Reshaping a minibinder against a STAS/SEC14 domain

The binder covered a patch of helices and loops on a STAS/SEC14 domain-containing protein from Flavobacteriaceae. One helix of the target offered an oily strip of methionine, phenylalanine and valine, edged by asparagine and glutamine, and a loop running into a neighbouring helix supplied most of the rest. All structures and binding changes here came from a prediction model's assessment of each mutant's interface, and none was measured.

The target: MEEILRTIELEFTTLEFHENFVISRVREGVIISKKQVHDLVEVCSDIYKGKKFVYISKRVNNYNVDPTIYLNIKHVKNLAGIAIVSTKASSINMANFEQVFSKVPFSVFMEMEDALEWVKDILAK

The starting binder, three helices in 64 residues: MSKDLKKLAELLKGAKNNPEKIKQIEKLAHQIFIEILEKGKKGEDIFSPEDIDELNYLKKKYLN

Co-folded model of the target and the binder:
Amino acid sequence: MEEILRTIELEFTTLEFHENFVISRVREGVIISKKQVHDLVEVCSDIYKGKKFVYISKRVNNYNVDPTIYLNIKHVKNLAGIAIVSTKASSINMANFEQVFSKVPFSVFMEMEDALEWVKDILAK
Amino acid sequence: MSKDLKKLAELLKGAKNNPEKIKQIEKLAHQIFIEILEKGKKGEDIFSPEDIDELNYLKKKYLN
């Protein structure tokens, strides 16, 4: 596992920044919509400053994502991919629906180790 | 597949390089999301794994 560069706490999530990926752990009951995405983009842009990275959502809590946010996410030029990590059937089901709307590489995993391997694959291309 | 998911599947087939279809997809996706939130409060599922596989197939073929 790569070294953690920085941990930043937002109102709706905790972000763990690594050199090439960020792990997000969204809080219970949150609905991720355009406002939350704006905050995420702002922080990630400040940390990575144009360097390519992967966003990993570790879904340990029950929360929802408005899938329309993915239709506009192409404005984040250095976002190389989105990974979802969850063992909950409902969370995986919703993530698979979100995947339909993503314009960037998007994959769902049950294990963090598999997601990290995928990050290496995405960034090596 | 539900009526809304069937509508979404049809919109995906016409979406490539079509801004009007993209707007219709966005509007329908938001409506489906609201249904998921409402049915989630009642413990109901909206779609099956088979429905999602179909939508992803269509997205890969026609949207990308």

Every substitution was made in the binder, and each mutant was built from and compared with the running best, initially this starting design.

Carrying I32->F and K59->M, the binder was predicted to bind worse than the running best. I32 had rested against the target's F97, while K59 had touched its V100 and hydrogen-bonded to the backbone at Q99 and S102. Methionine cannot donate those bonds, and phenylalanine needs more room than isoleucine. Either could have mattered, but the model could not place this mutant reliably.

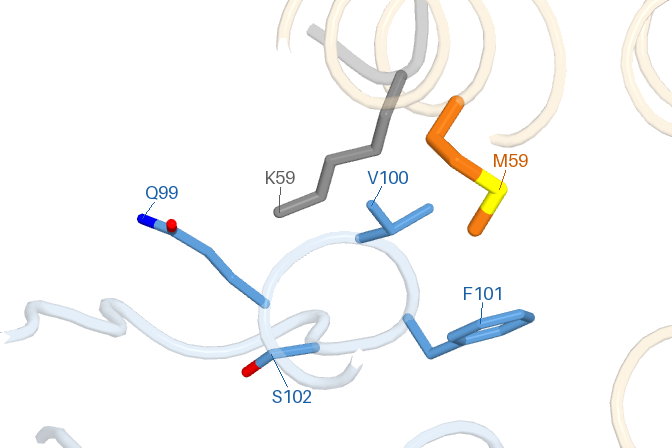
K59->M near the target's Q99, V100, F101 and S102, with the old side chain in gray, the new one in orange and target residues in blue. Only one of the repeated predictions is pictured each time, with dashes for its possible hydrogen bonds; the text follows the consensus of the predictions, so the two can differ.

Predicted binding by the I52->M mutant resembled that of the running best. In the third helix, I52 had lain against the target's N96 and F97, whereas methionine reached N93. The binder's L55 and K59 let go of V100, but its L5 met F97 and its L63 met Q99. These exchanges seemed to cancel out, and the substitution was not kept.

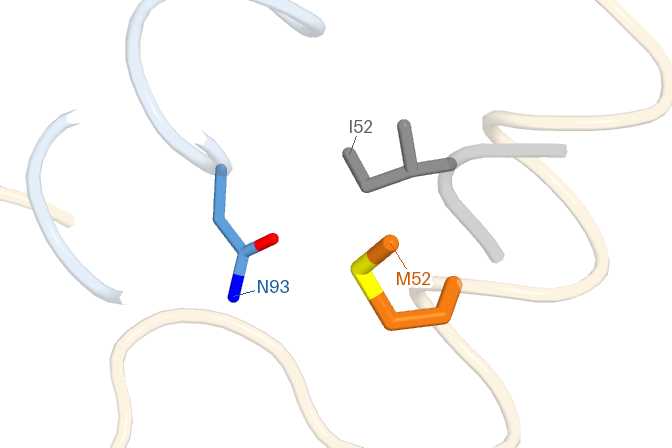
I52->M beside the target's N93, with the old binder laid onto the new pose.

Next the binder was altered by L5->N, A29->K and F47->V, and its modelled grip loosened. L5 had grazed the target's F97, A29 had sat against F101, and F47 had covered N93 and F97. With no dependable structure, the cause stayed open, although each change plausibly made a poorer partner for an aromatic ring by adding polarity, adding charge or removing surface.

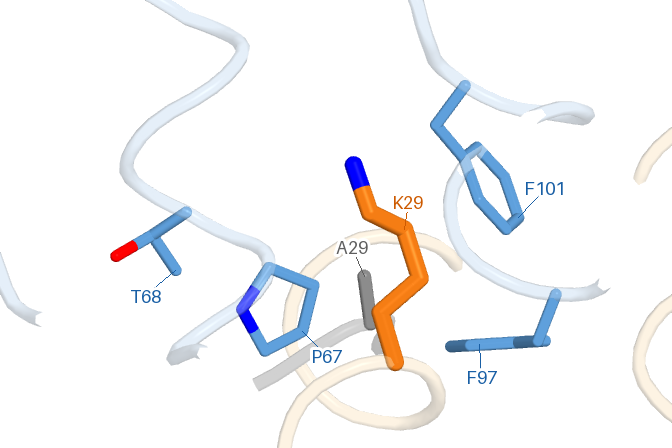
A29->K among the target's P67, T68, F97 and F101.

With E26->D, F33->L and L37->G, predicted affinity was compromised. All three shortened side chains on the second helix. E26 had touched the target's T68 and L71, L37 its N64, and F33 a broad pocket formed by I31, N64 through P67, and M94. The mutant's position was uncertain, but it may have left this side of the site underfilled.

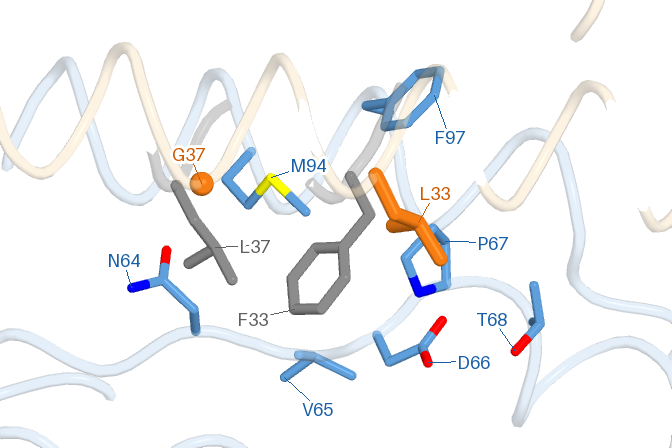
F33->L and L37->G near the target's N64 through T68, M94 and F97, with the mutant laid onto the earlier pose.

Introducing A29->P and I52->T lowered predicted binding, and no convincing complex emerged. Proline tends to kink a helix, and this one fell within the second helix, facing the target's F101. Threonine also offered less oily surface than I52 had presented to the target's N96 and F97. The two effects could not be separated.

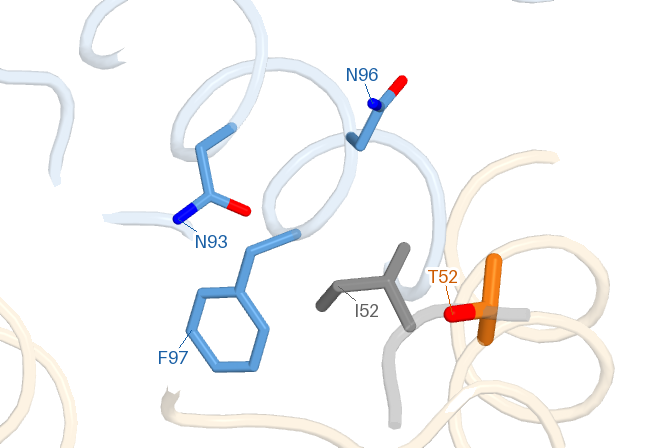
I52->T near the target's N93, N96 and F97, with the mutant laid onto the earlier pose.

E26->K was predicted to be binding-neutral. Lysine kept glutamate's contact with the target's T68 but not with L71. The binder shifted, bringing its L58 onto the target's V100 while its F47 and I52 left F97. A negative charge here was apparently dispensable in the starting design, which remained the running best.

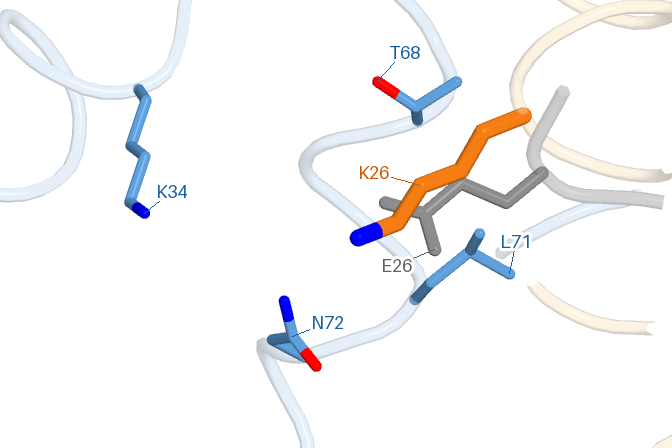
E26->K near the target's K34, T68, L71 and N72.

Carrying E26->N, F47->G and L55->W, the binder was expected to bind worse than the running best. Asparagine shortened the reach toward the target's T68 and L71, glycine removed the ring that had covered N93 and F97, and tryptophan added bulk where leucine had fitted against F97 and V100. A gap or crowding around F97 was plausible, though the model gave no trustworthy arrangement to check.

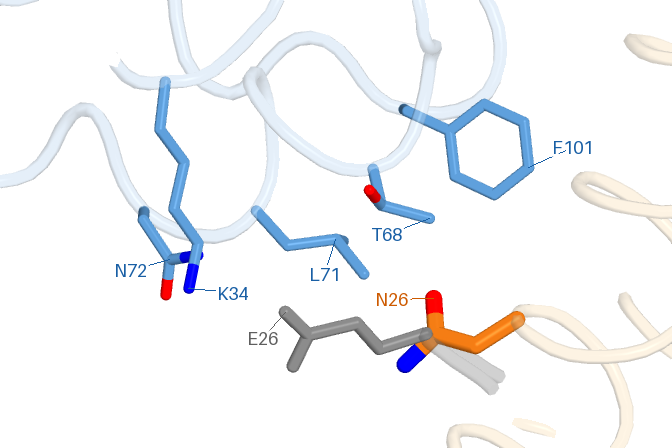
E26->N near the target's K34, T68, L71, N72 and F101.

Computed binding by the mutant with F33->I and K59->Y trailed that of the running best. Isoleucine lacks the flat ring that had spread across the target's N64 through P67, and tyrosine cannot reproduce lysine's flexible reach to the backbone at Q99 and S102. The docking was unreliable, leaving both as suspects.

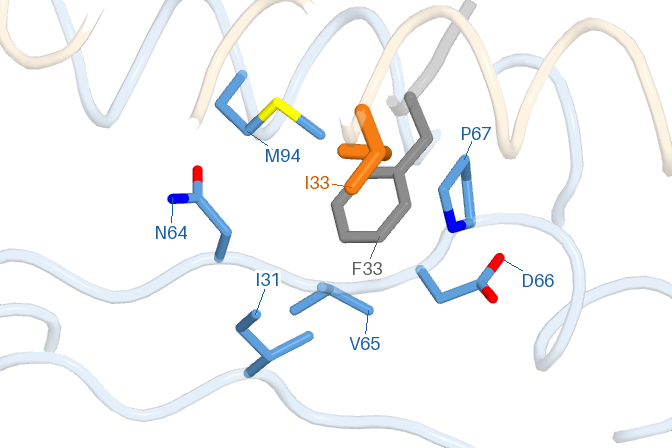
F33->I among the target's I31, N64, V65, D66, P67 and M94.

The binder was then altered by A29->G alone, and its predicted grip tightened greatly. Alanine had pressed against the target's F101, while glycine only brushed P67, T68 and F101. New contacts appeared on the third helix, where the binder's I52 reached the target's N93, and its N56 touched Q99 and hydrogen-bonded to the backbone of V100. Glycine usually costs a helix some stability, but losing a methyl group here may have let the binder settle more snugly. This mutant became the running best.

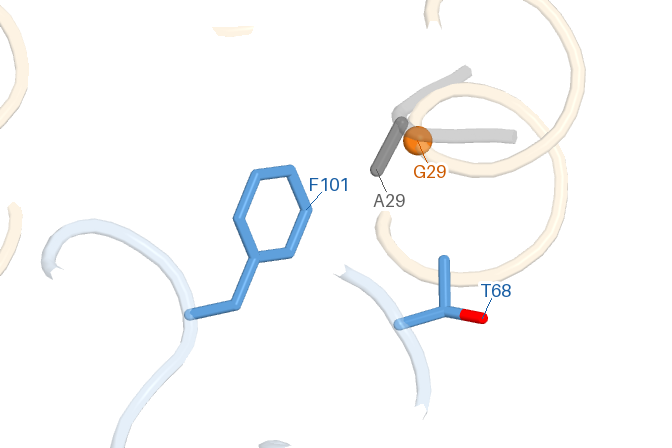
A29->G beside the target's T68 and F101.

With L8->A and I22->G, predicted affinity fell sharply. L8 had lightly touched the target's F97 and F101, and alanine still lay against F101. Glycine gave up I22's faint contact with K103. Farther off, the binder's H30 lost its hydrogen bond to the target's D66, and its I52 left N96 and F97, although other contacts formed. Trimming these side chains may have disturbed how the binder's helices sat together.

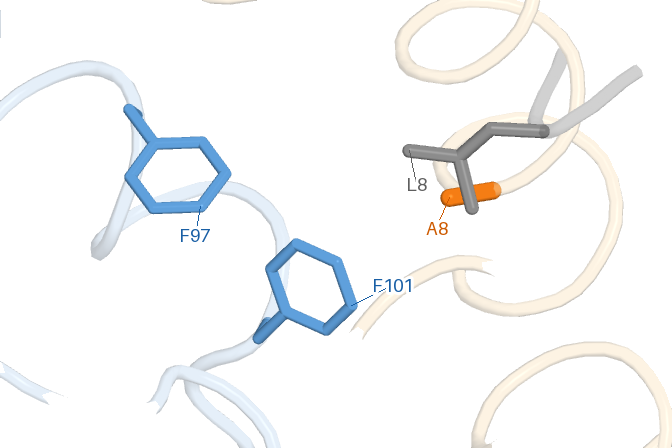
L8->A beside the target's F97 and F101.

Introducing I32->D greatly lowered computed binding. Isoleucine had given the target's F97 a nonpolar neighbour, and aspartate put a charge there that would be costly to shield from water. That explanation remained an inference, since the model found no secure placement, but this single substitution was enough to cause the loss.

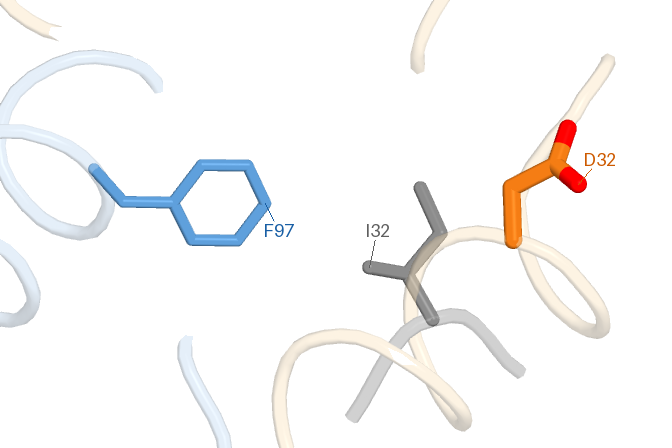
I32->D beside the target's F97.

The pair D45->N and S48->P was a predicted gain for binding. Both lay in the loop between the second and third helices, and neither original residue had steadily touched the target. N45 now grazed the target's N93, while P48 made no lasting contact. Between them, the backbone of the binder's I46 and F47 formed hydrogen bonds to N93, though its I36 and L55 lost touch with F97. Proline may have stiffened the loop, or the neutral asparagine may have eased its approach. Both were carried forward.

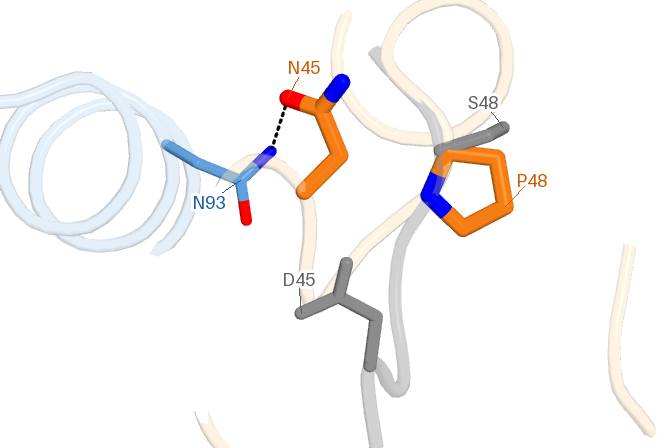
D45->N and S48->P with the target's N93, the old binder laid onto the new pose.

Carrying I22->V, N56->Q and L63->F, the binder was predicted to bind better than the running best. Valine gave up a marginal contact with the target's L71. The longer glutamine kept asparagine's hydrogen bond to the backbone of N96 and exchanged the one to V100 for one to Q99. Phenylalanine retained leucine's contact with K103 and also reached L71. Elsewhere, the binder's L12 met the target's V100 and its L55 returned to F97. Extra reach at positions 56 and 63 may have helped, but none of the three was tested alone. All passed into the new running best.

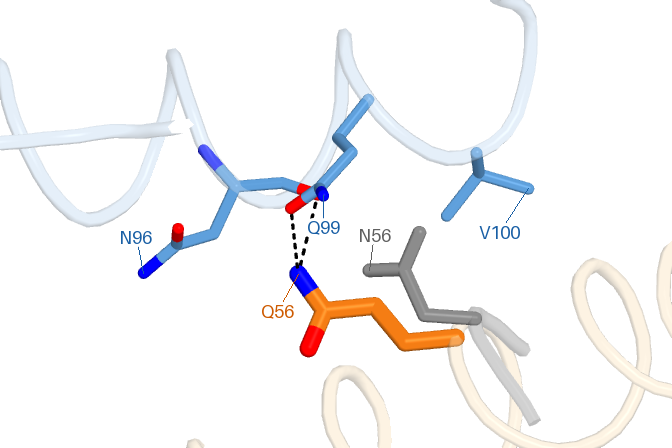
N56->Q beside the target's N96, Q99 and V100.

Predicted binding by the mutant with N45->D, F47->S and K59->W fell far behind that of the running best. N45 and F47 had held the loop against the target's N93, with F47 also covering F97. Serine removed that ring, aspartate restored a charge, and tryptophan displaced the lysine that had touched V100 and bonded to the backbone of S102. The model could not settle on a complex, so the blame could not be divided.

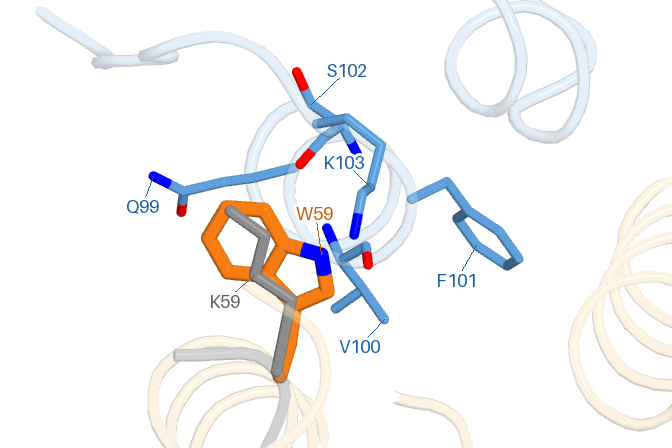
K59->W near the target's Q99, V100, F101, S102 and K103.

The binder was next altered by L5->W, and its modelled grip loosened markedly. Tryptophan lay more fully against the target's F97 than leucine had, and the binder's F33 and F47 gained contact with M94. However, its L8 lost both F97 and F101, and its F47 lost the backbone hydrogen bond to N93. The big ring may have won its own contact by pushing more useful ones apart.

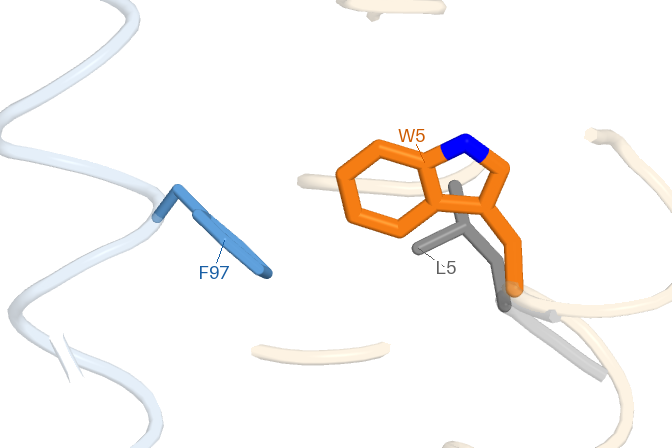
L5->W beside the target's F97.

With L55->F and F63->Y, computed affinity was severely compromised. L55 had fitted against the target's F97 and V100, and F63 against L71 and K103. A rigid ring might have crowded the first site, or a hydroxyl might have lacked a partner at the second. The predicted complex was too uncertain to say which.

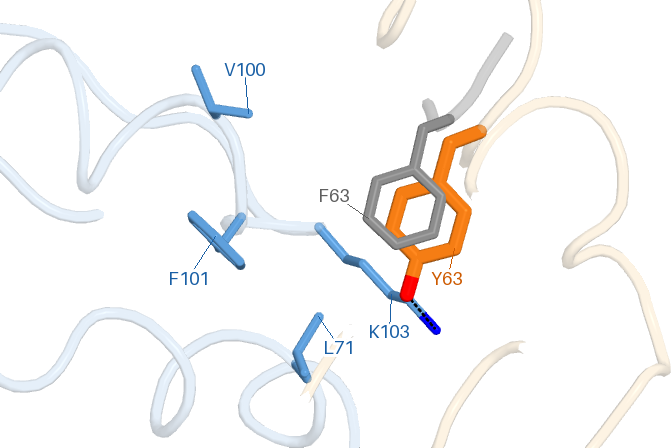
F63->Y near the target's L71, V100, F101 and K103.

Introducing E26->R, F47->Y and L55->F lowered predicted binding steeply, leaving no credible pose. In the running best, E26 formed a salt bridge with the target's K34, which arginine would be expected to repel, although lysine had been tolerated here in the starting design. The other substitutions added a hydroxyl near the target's N93 and F97 and again enlarged position 55, so charge could not be singled out.

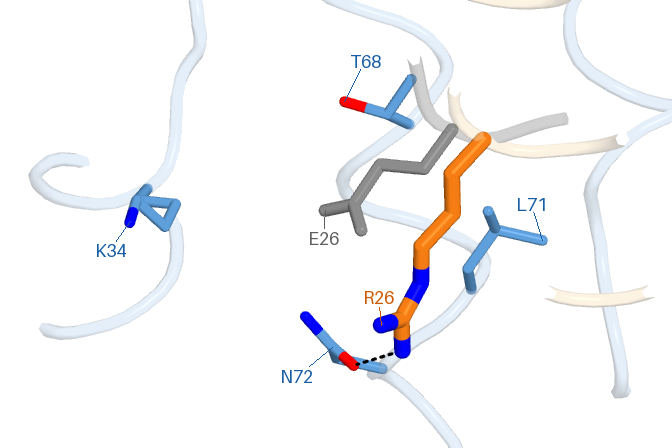
E26->R near the target's K34, T68, L71 and N72.

L55->N was a large predicted loss for binding. Asparagine is close to leucine in size, but it offered a polar amide where leucine had met the target's F97 and V100. Although the model could not position the mutant with confidence, the result suggested that this spot needed a hydrophobic side chain.

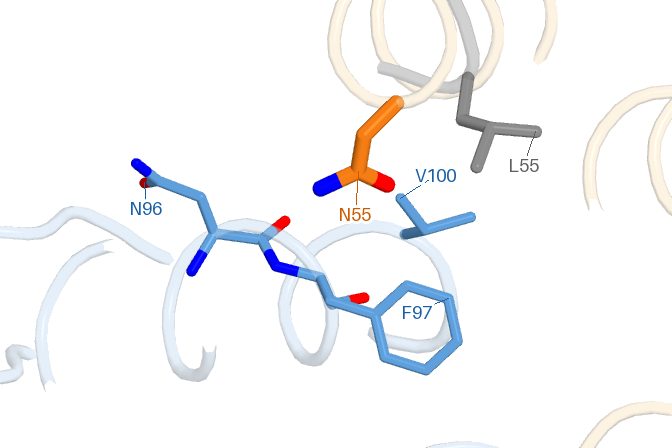
L55->N near the target's N96, F97 and V100, with the mutant laid onto the earlier pose.

The best design overall carried I22->V, A29->G, D45->N, S48->P, N56->Q and L63->F. It was predicted to bind far better than the start, with a confidently modelled interface.

Its sequence: MSKDLKKLAELLKGAKNNPEKVKQIEKLGHQIFIEILEKGKKGENIFPPEDIDELQYLKKKYFN

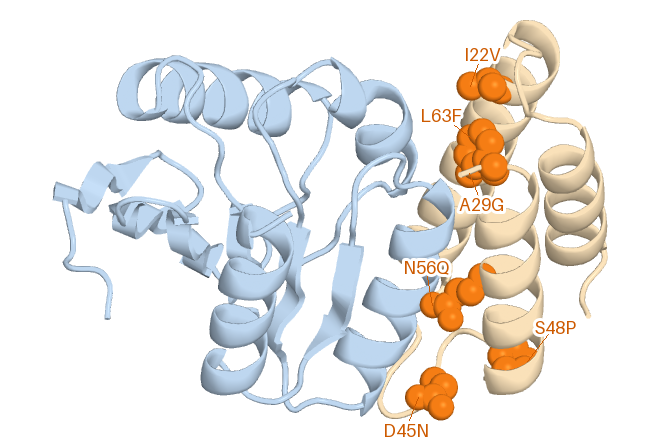
The final complex, with the target in pale blue, the binder in pale orange and side chains that differ from the start as orange spheres.

The predictions favored a binder that surrounded the target's F97, V100 and F101 with hydrophobic side chains, supplied by L8, L12, I25, I32, F47, I52 and L55. The clearest single-substitution evidence favored keeping positions 32 and 55 nonpolar and having glycine, rather than alanine, at 29. The best design also kept aromatic rings at 33, against the target's N64 through P67, and at 63, against L71 and K103, though neither was tested alone.

Around that core, the predictions favored polar groups that could reach partners: the backbone of the binder's loop at 46 and 47 for the target's N93, Q56 for N96 and Q99, K59 for the backbone of S102, H30 for D66 and, less certainly, E26 for K34. They disfavored charged or polar side chains against the oily strip and a bulky tryptophan at position 5. Combinations that removed the rings at 33 or 47, replaced K59 or enlarged L55 also fared poorly in the model.